Shaping a nanobody against a mycobacterial monooxygenase

A lysine sits on a strand at the heart of this site, with a pair of prolines just before it and arginines nearby. It belongs to our target, the antibiotic biosynthesis monooxygenase of Mycobacterium paragordonae. Every structure and outcome here is a computed prediction of the interface, and none is measured.

Here is the target: MAVIVILELQFKPESVAAGRELMGRTLEVTRAFDGNLQTDVWVDEDDEAHWLIYEVWESIEADEAYRRFRAGEGKVTELPPLLAEPPNKKRYSTADV

And here is our starting nanobody: QVQLQESGGGLVQAGGSLRLSCAASGNISRILFTGWYRQAPGKEREFVASIYDEGLEFYADSVKGRFTISRDNAKNTVYLQMNSLKPEDTAVYYCAVKLYSSWGPYNEADYWGQGTQVTVSS

A model of the two together, with the target as the first chain:
Amino acid sequence: MAVIVILELQFKPESVAAGRELMGRTLEVTRAFDGNLQTDVWVDEDDEAHWLIYEVWESIEADEAYRRFRAGEGKVTELPPLLAEPPNKKRYSTADV
Amino acid sequence: QVQLQESGGGLVQAGGSLRLSCAASGNISRILFTGWYRQAPGKEREFVASIYDEGLEFYADSVKGRFTISRDNAKNTVYLQMNSLKPEDTAVYYCAVKLYSSWGPYNEADYWGQGTQVTVSS
């Protein structure tokens, strides 16, 4: 069952360029990770520092394997200093409507 | 339901150290983050530090370099090591947890502990 993850980032205004560079490198790994079906970045039209990252994973197990990678050797330690506030993350499943 | 129990508060001299603990129990399988917040008399509650399911740590500017958050998954416990304490760190410290959810504010915690008093004397 596919799993949708939405990550919300608020960069410091002065850090948007650095954030773009970092996330380019970071999401290249995400897109190549086993079980990632889609990863897109959506930028708020009214605030270039406010991003949503839309991820689709083939299963909950694939999402959890990716999460373990990012908790270990894949940890993105460069990210917290660029953020104005801690990120938000939610996980969704699809509905037949 | 998640129950949170803080411990480790107390009275300490300026420049001293304390370690706070937050033990979580109940339905804890989907924790997104565990965080520490504090509230001094007459002030709004403010963020101190948090640790996410991916292991990233976030700190308020006022505590960076002095406080360290950590997690012991075997004990379902999150710690806040507070070094180089200052009188302005005096507050009630609250542990809070956010679970994954389909609805509600992304950045608001879902469950809160009762708080533990930290008093730093000069």
């Amino acid at each position: 069952m596919a799993v949708i993850v939405i990550l919300e980032l608020q960069f410091k205004p002065e850090s948007v360029a650095a954030g773009r560079e970092l996330m380019g490198r970071t999401l290249e790994v995400t897109r190549a990770f086993d079980g990632n079906l889609q990863t897109d970045v959506w930028v708020d039209e009214d605030d270039e520092a406010h991003w949503l990252i839309y991820e689709v994973w083939e299963s909950i197990e694939a999402d959890e394997a990716y999460r373990r990678f990012r908790a270990g050797e894949g940890k993105v330690t460069e990210l917290p200093p660029l953020l104005a506030e801690p990120p938000n993350k939610k996980r969704y499943s699809t509905a037949d409507v | 339901q998640v129950q949170l129990q803080e411990s480790g508060g107390g009275l300490v001299q300026a420049g001293g150290s304390l370690r706070l603990s937050c033990a979580a129990s109940g339905n804890i399988s989907r924790i997104l983050f565990t965080g520490w917040y504090r509230q001094a008399p007459g002030k709004e509650r403010e963020f101190v530090a948090s640790i996410y399911d991916e292991g990233l740590e976030f700190y308020a500017d006022s505590v960076k370099g002095r406080f360290t958050i950590s997690r012991d998954n075997a004990k379902n416990t999150v710690y806040l090591q507070m070094n180089s304490l200052k009188p302005e760190d005096t507050a009630v410290y609250y542990c809070a947890v956010k679970l994954y959810s389909s609805w509600g504010p992304y950045n608001e915690a879902d469950y809160w502990g009762q708080g533990t008093q930290v008093t730093v004397s000069s």

Numbering runs sequentially along each chain, without antibody conventions. That lysine is the target's Lys89, met by the binder's Leu32 in CDR1, Asp53 and Glu54 in CDR2, and Tyr100 in CDR3. Every mutation is made in the binder, on the best sequence so far, which we call the working design.

1. We begin with phenylalanine 58 to glutamate and tryptophan 103 to glutamine: predicted binding worsens. In CDR2, Phe58 lies against the target's Pro80, Leu83, Pro86 and Pro87, while Trp103 in CDR3 only grazes Lys90. The mutant has no reliable pose. A charge probably suits that nonpolar patch poorly, but we cannot separate the two mutations.

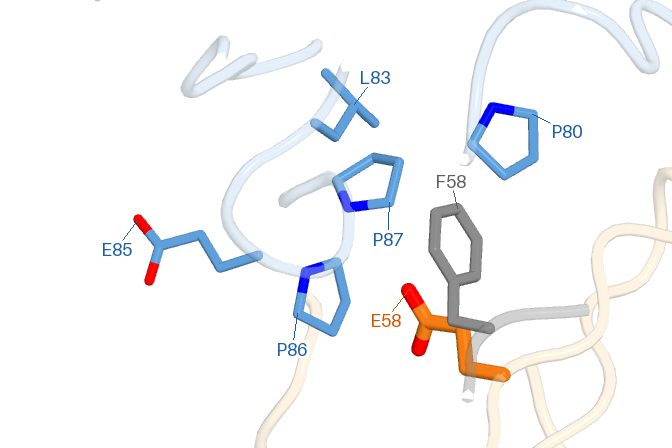
Phenylalanine 58 to glutamate near Pro80, Leu83 and Pro86, with the old side chain gray, the new one orange and target residues blue. The close-ups each come from a single predicted structure, whose polar contacts are dashed; the text goes by what most predictions agree on, which may be fewer bonds.

2. Next we model leucine 32 to glycine with serine 101 to arginine, which appears to impair binding. Leu32 rests on the target's Lys89, and Ser101 in CDR3 brushes Lys90 and Arg91. Again the placement becomes uncertain. Lost packing or an added positive charge beside basic residues could be responsible. We keep the starting sequence.

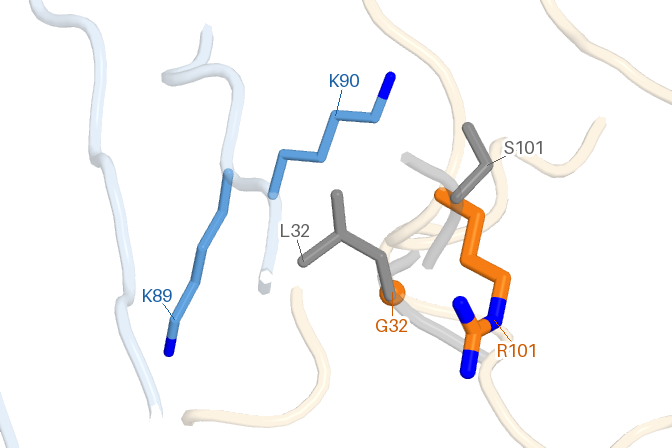
Serine 101 to arginine and leucine 32 to glycine, with the target's Lys89 and Lys90.

3. Following tyrosine 100 to aspartate, the binder is expected to bind more tightly. The tyrosine hydrogen-bonds to the target's Arg67 and lies against Lys89 and Arg91. Aspartate makes a salt bridge to Arg67 and a backbone-to-backbone hydrogen bond with Arg91. The binder's Ser101 also gains a backbone hydrogen bond to Lys90, and Trp103 reaches Ile6 and Glu8. A small acid seems to suit these positive surroundings, and this becomes the working design.

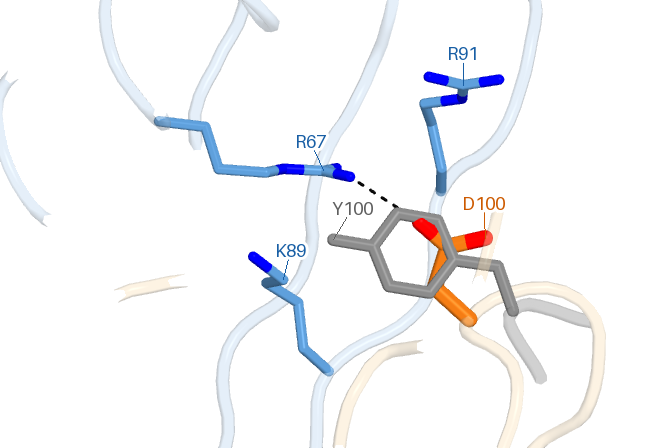
Tyrosine 100 to aspartate among the target's Arg67, Lys89 and Arg91.

4. Relative to the working design, leucine 32 to isoleucine with glycine 55 to glutamate greatly weakens the predicted association. Leu32 leans on the target's Lys89, and Gly55 in CDR2 skims Ala71 and Lys75. With no trustworthy pose afterward, we can only guess that earlier branching at 32, or lost glycine flexibility, disturbs a loop.

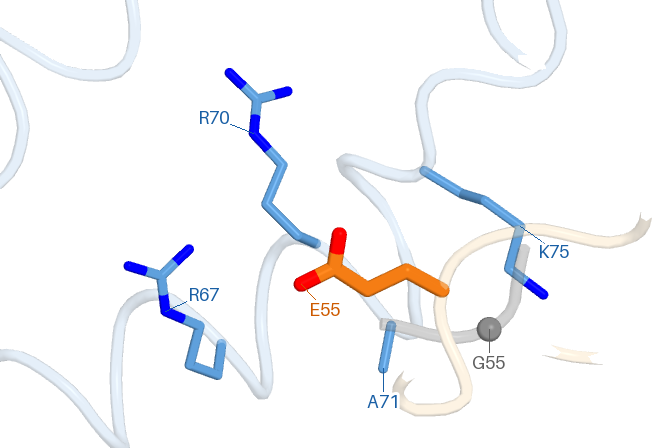
Glycine 55 to glutamate near the target's Arg67, Arg70, Ala71 and Lys75.

5. Now consider tyrosine 52 to threonine and tyrosine 106 to glutamine: predicted binding improves. In CDR2, Tyr52 covers the target's Pro86 and Pro87 and hydrogen-bonds to the Pro87 backbone; threonine hardly reaches them. In CDR3, position 106 trades packing on Glu85 and Pro86 for packing on Glu8, Glu85 and Asn88, plus a hydrogen bond to the Glu8 backbone. The binder's Phe33 now meets Pro86, perhaps making up for Tyr52. We carry both mutations forward without crediting either alone.

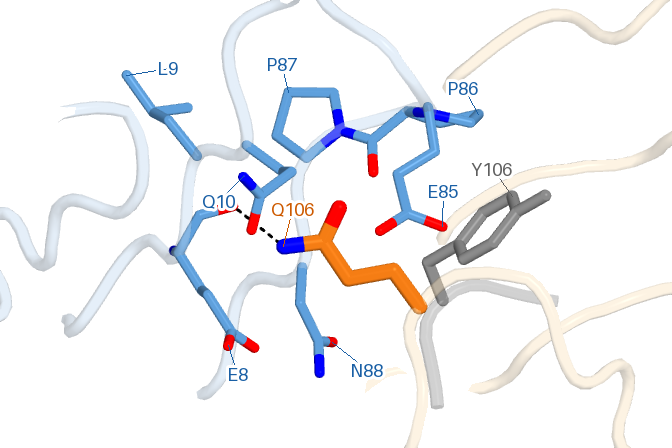
Tyrosine 106 to glutamine beside the target's Glu8, Glu85, Pro86 and Asn88.

6. Modeled together, leucine 32 to arginine and aspartate 100 to valine appear to impair binding. Arginine keeps leucine's packing on the target's Asn88 and Lys89 and adds hydrogen bonds to Asn88 and the Pro87 backbone. But Asp100, which by now holds Lys90 through a backbone hydrogen bond, loses that link as valine, and the binder's Ser101 lets go too. The new bonds may not repay a looser CDR3.

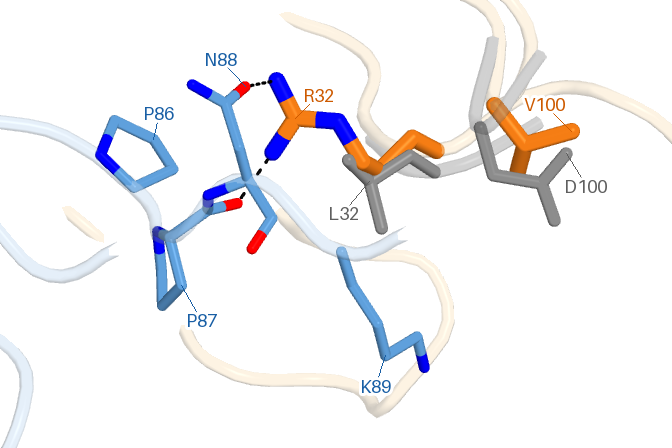
Leucine 32 to arginine and aspartate 100 to valine, with the target's Pro87, Asn88 and Lys89.

7. After glutamate 54 to valine and glycine 55 to tryptophan, we expect a weaker hold. Glu54 lies against the target's Arg67 and forms a salt bridge with Lys89. Valine instead touches Arg70 and Ala71 on the helix, and tryptophan also settles on Ala71. This packing apparently fails to offset the lost bridge and Asp100's lost bond to Lys90.

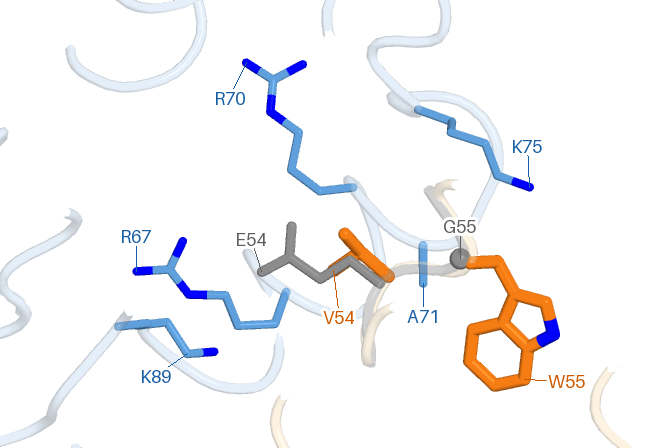
Glutamate 54 to valine and glycine 55 to tryptophan near the target's Arg67, Arg70, Ala71 and Lys89.

8. Against the working design, leucine 32 to glycine with phenylalanine 33 to isoleucine weakens the modeled association. Isoleucine still touches the target's Pro86, but glycine gives up Asn88 and Lys89, and the binder's Asp100 loses its bond to Lys90. This suggests that position 32 needs some bulk, though it has not changed alone.

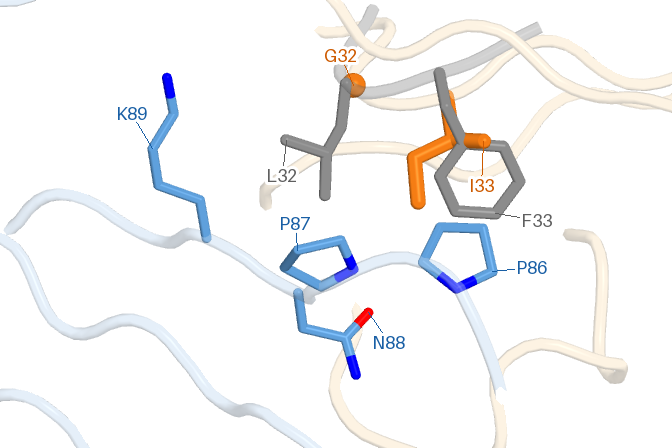
Leucine 32 to glycine and phenylalanine 33 to isoleucine, with the target's Pro86, Asn88 and Lys89.

9. Here the mutations are threonine 52 to serine and aspartate 100 to alanine: predicted binding worsens. Serine loses threonine's faint touch on the target's prolines. Alanine, like valine before it, drops the backbone hydrogen bond to Lys90. Perhaps the acidic side chain helps hold the backbone in position.

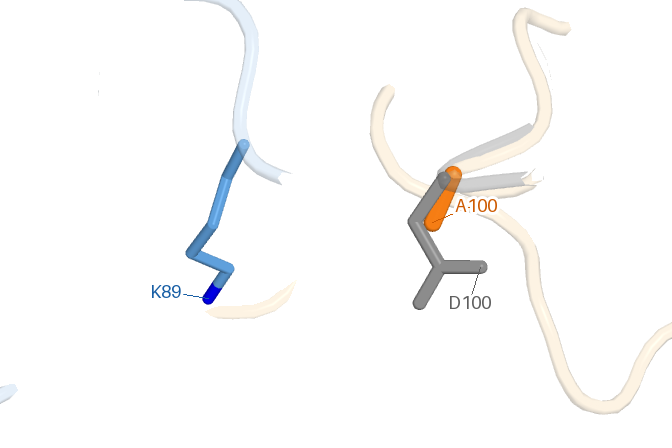
Aspartate 100 to alanine beside the target's Lys89.

10. We next model lysine 98 to leucine with asparagine 107 to lysine, both in CDR3, and binding appears severely impaired. Position 98 only brushes the target's Asn88 either way. Position 107 exchanges a backbone hydrogen bond to Glu85 for a salt bridge with it, while the binder's Gln106 loses packing on Glu8 and Glu85. An attractive charge pair may come at its neighbors' expense.

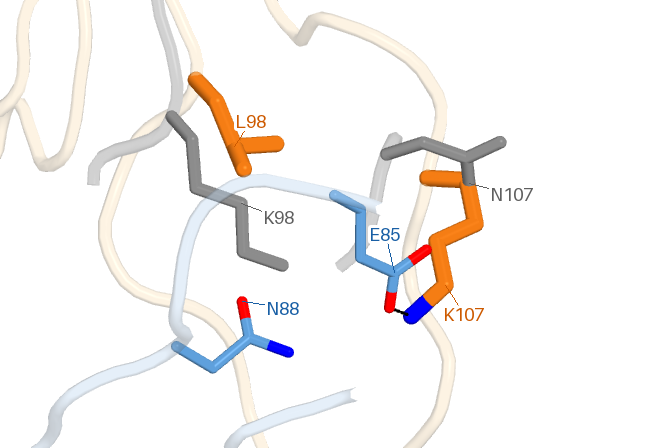
Asparagine 107 to lysine and lysine 98 to leucine, with the target's Glu85 and Asn88.

11. Following phenylalanine 58 to tyrosine and glutamine 106 to leucine, the binder is predicted to bind far less tightly. Tyrosine keeps the target's prolines and Leu83 but loses Glu85. Leucine packs where glutamine does, yet its side chain cannot hydrogen-bond to the Glu8 backbone. Asp100's bond to Lys90 also goes. A hydroxyl on the nonpolar patch and lost polar bonds are all plausible costs.

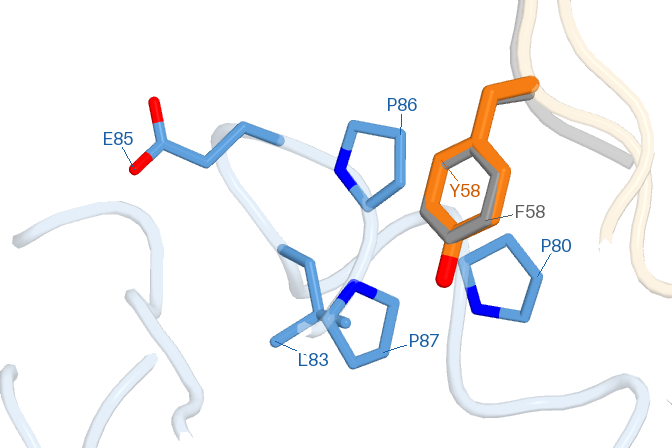
Phenylalanine 58 to tyrosine against the target's Pro80, Leu83, Glu85, Pro86 and Pro87.

12. Compared with the working design, glutamate 57 to lysine with glycine 104 to leucine weakens the computed association. Position 57 in CDR2 stays at the fringe of the target's Pro80. In CDR3, Gly104 makes a backbone hydrogen bond to Asn88; leucine makes no lasting contact, and the binder's Trp103 leaves Ile6. The loop may prefer glycine's flexibility.

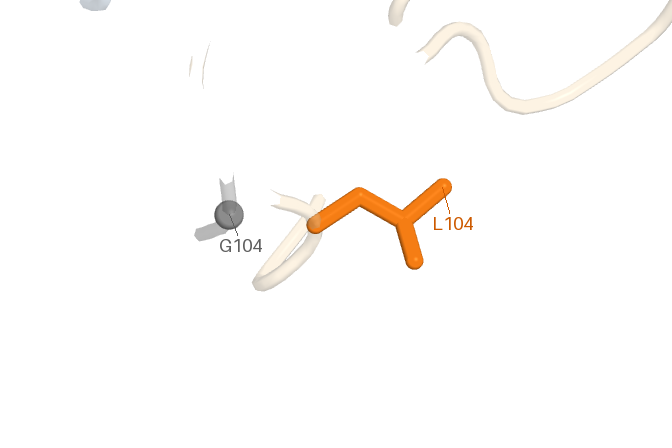
Glycine 104 to leucine, with no target residue close enough to be drawn.

13. Now take glutamate 54 to alanine and asparagine 107 to aspartate: predicted binding worsens. Alanine gives up the target's Arg67 and the salt bridge to Lys89. Aspartate loses the backbone hydrogen bond to Glu85, possibly because the two acids repel. The binder's Asp53 gains a salt bridge to Arg67, seemingly too little to compensate.

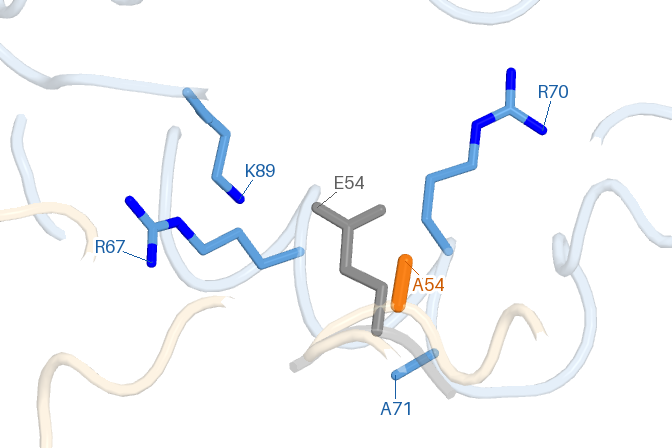
Glutamate 54 to alanine near the target's Arg67, Arg70, Ala71 and Lys89.

14. When we model leucine 32 to phenylalanine with glutamine 106 to tyrosine, binding appears greatly enhanced. Phenylalanine meets the same target residues as leucine, Asn88 and Lys89, perhaps covering them better with its broad ring. The restored Tyr106 leaves Glu8 and Asn88 to rest on Glu85 and Pro86. The binder's Arg30 now packs against Arg91 despite their like charges, and Glu54 trades its Lys89 salt bridge for contact with Arg70. The gain belongs to the pair, and both enter the working design.

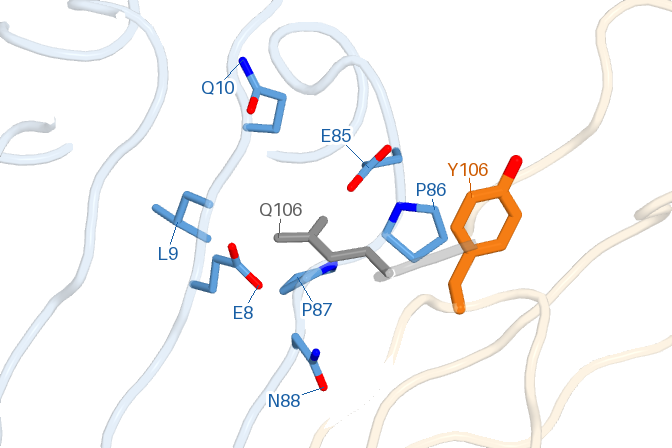
Glutamine 106 to tyrosine beside the target's Glu8, Glu85, Pro86 and Asn88.

15. With glutamate 57 to arginine, the binder is expected to bind less tightly. Either residue scarcely reaches the target's Pro80, so direct contacts do not explain this. Elsewhere, the binder's Arg30 and Asp100 lose packing on Arg91. Reversing a charge may be unfavorable near such a basic site, which would also fit the earlier lysine.

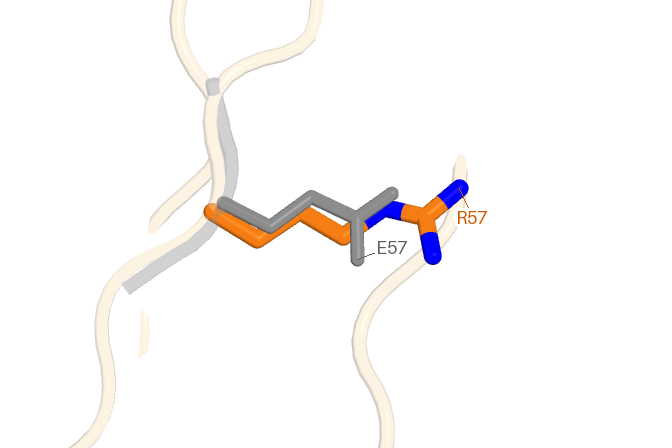
Glutamate 57 to arginine, with no target residue near enough to be shown.

16. Relative to the working design, aspartate 100 to tyrosine with alanine 109 to proline sharply weakens the predicted association. Tyrosine recovers its hydrogen bond to the target's Arg67 and keeps Lys89, but loses packing on Lys90 and Arg91 and the backbone bond to Arg91. The binder's Trp103 leaves Leu52 and Lys89. This agrees with design 3, though proline, which makes no steady contact, could also distort CDR3.

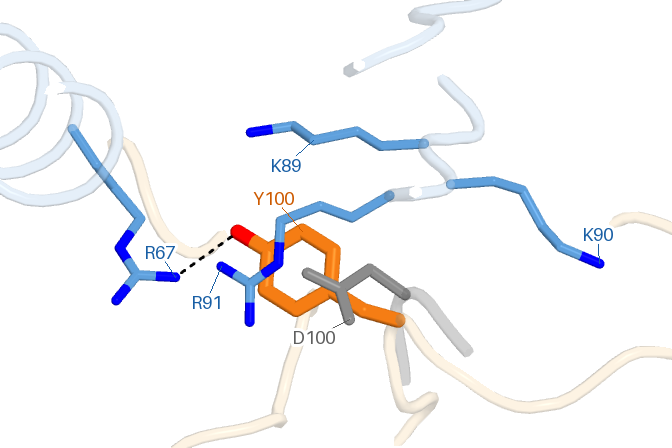
Aspartate 100 to tyrosine among the target's Arg67, Lys89, Lys90 and Arg91.

17. We turn to phenylalanine 33 to valine and phenylalanine 58 to tyrosine: predicted binding worsens greatly. Valine no longer reaches the target's Pro86, while tyrosine keeps all of Phe58's partners. The binder's Asp100 loses packing on Arg91. Thinner cover over Pro86 may contribute, as may the added hydroxyl.

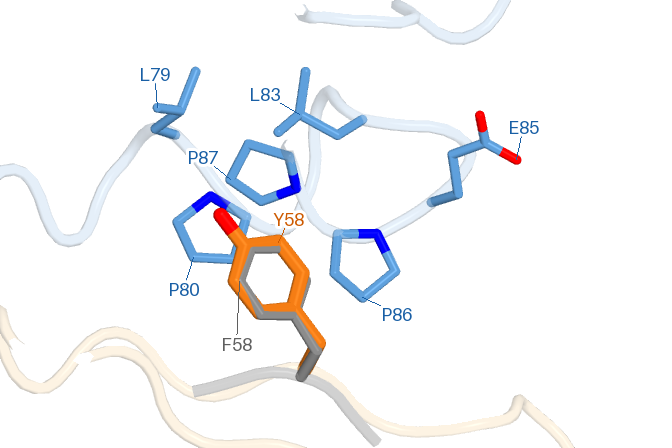
Phenylalanine 58 to tyrosine with the target's Leu79, Pro80, Leu83, Pro86 and Pro87.

18. Serine 29 to valine, modeled with phenylalanine 58 to tyrosine, appears to impair binding. Position 29 in CDR1 loses only a glancing touch on the target's Arg67. Tyrosine again keeps its partners, but the binder's Phe33 leaves Pro86, and Arg30 and Asp100 lose packing on Arg91. Every design with Tyr58 fares worse, which casts suspicion on the hydroxyl without isolating it.

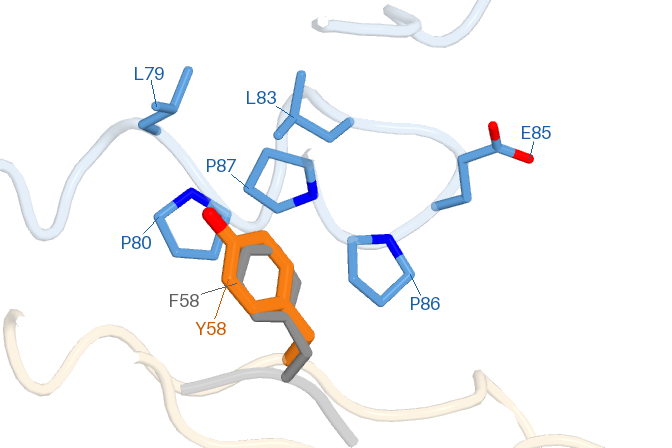
Phenylalanine 58 to tyrosine beside the target's Pro80, Leu83, Pro86 and Pro87.

19. Following arginine 30 to glutamate and glycine 104 to leucine, we expect much weaker binding. In CDR1, glutamate removes the like-charge pairing with the target's Arg91, but loses the packing too and finds no steady partner. Leucine this time keeps the backbone hydrogen bond to Asn88, while Asp100 loses packing on Lys89. Lost packing or loop strain may matter, though the contacts hardly explain so large a drop.

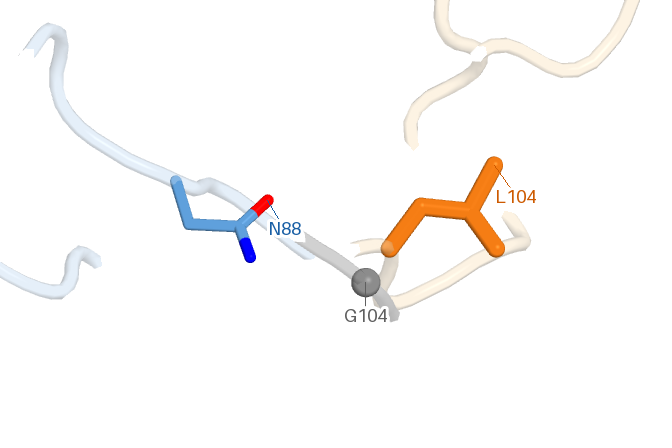
Glycine 104 to leucine beside the target's Asn88.

The best overall is design 14, with a confidently modeled interface and far better predicted binding than the start. It carries leucine 32 to phenylalanine, tyrosine 52 to threonine and tyrosine 100 to aspartate.

Its sequence is: QVQLQESGGGLVQAGGSLRLSCAASGNISRIFFTGWYRQAPGKEREFVASITDEGLEFYADSVKGRFTISRDNAKNTVYLQMNSLKPEDTAVYYCAVKLDSSWGPYNEADYWGQGTQVTVSS

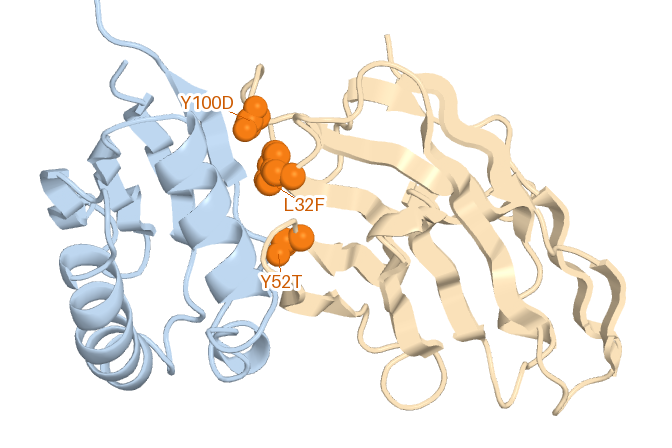
The final complex, with the target pale blue, the binder pale orange and side chains that differ from the start as orange spheres.

So what does this target want? Along its strand from Asn88 to Arg91, the predictions favor a small acid at binder position 100, backbone hydrogen bonds from Asp100, Ser101 and Gly104, and a broad ring at 32. Trp103 spans this strand and reaches Ile6, Glu8 and Leu52, while Asp53, never varied here, pairs with Arg67 and Lys89.

Over the target's proline-rich patch, they favor aromatic cover: Phe58 on Pro80, Leu83, Pro86 and Pro87, Phe33 on Pro86, and Tyr106 on Glu85 and Pro86. Position 52 can be as small as threonine.

The predictions disfavor a positive charge at 57 and replacing Asp100. More tentatively, since these mutations come in pairs, they argue against glycine at 32, a polar group at 58, losing Arg30, Glu54 or Asn107, and side chains at glycines 55 and 104.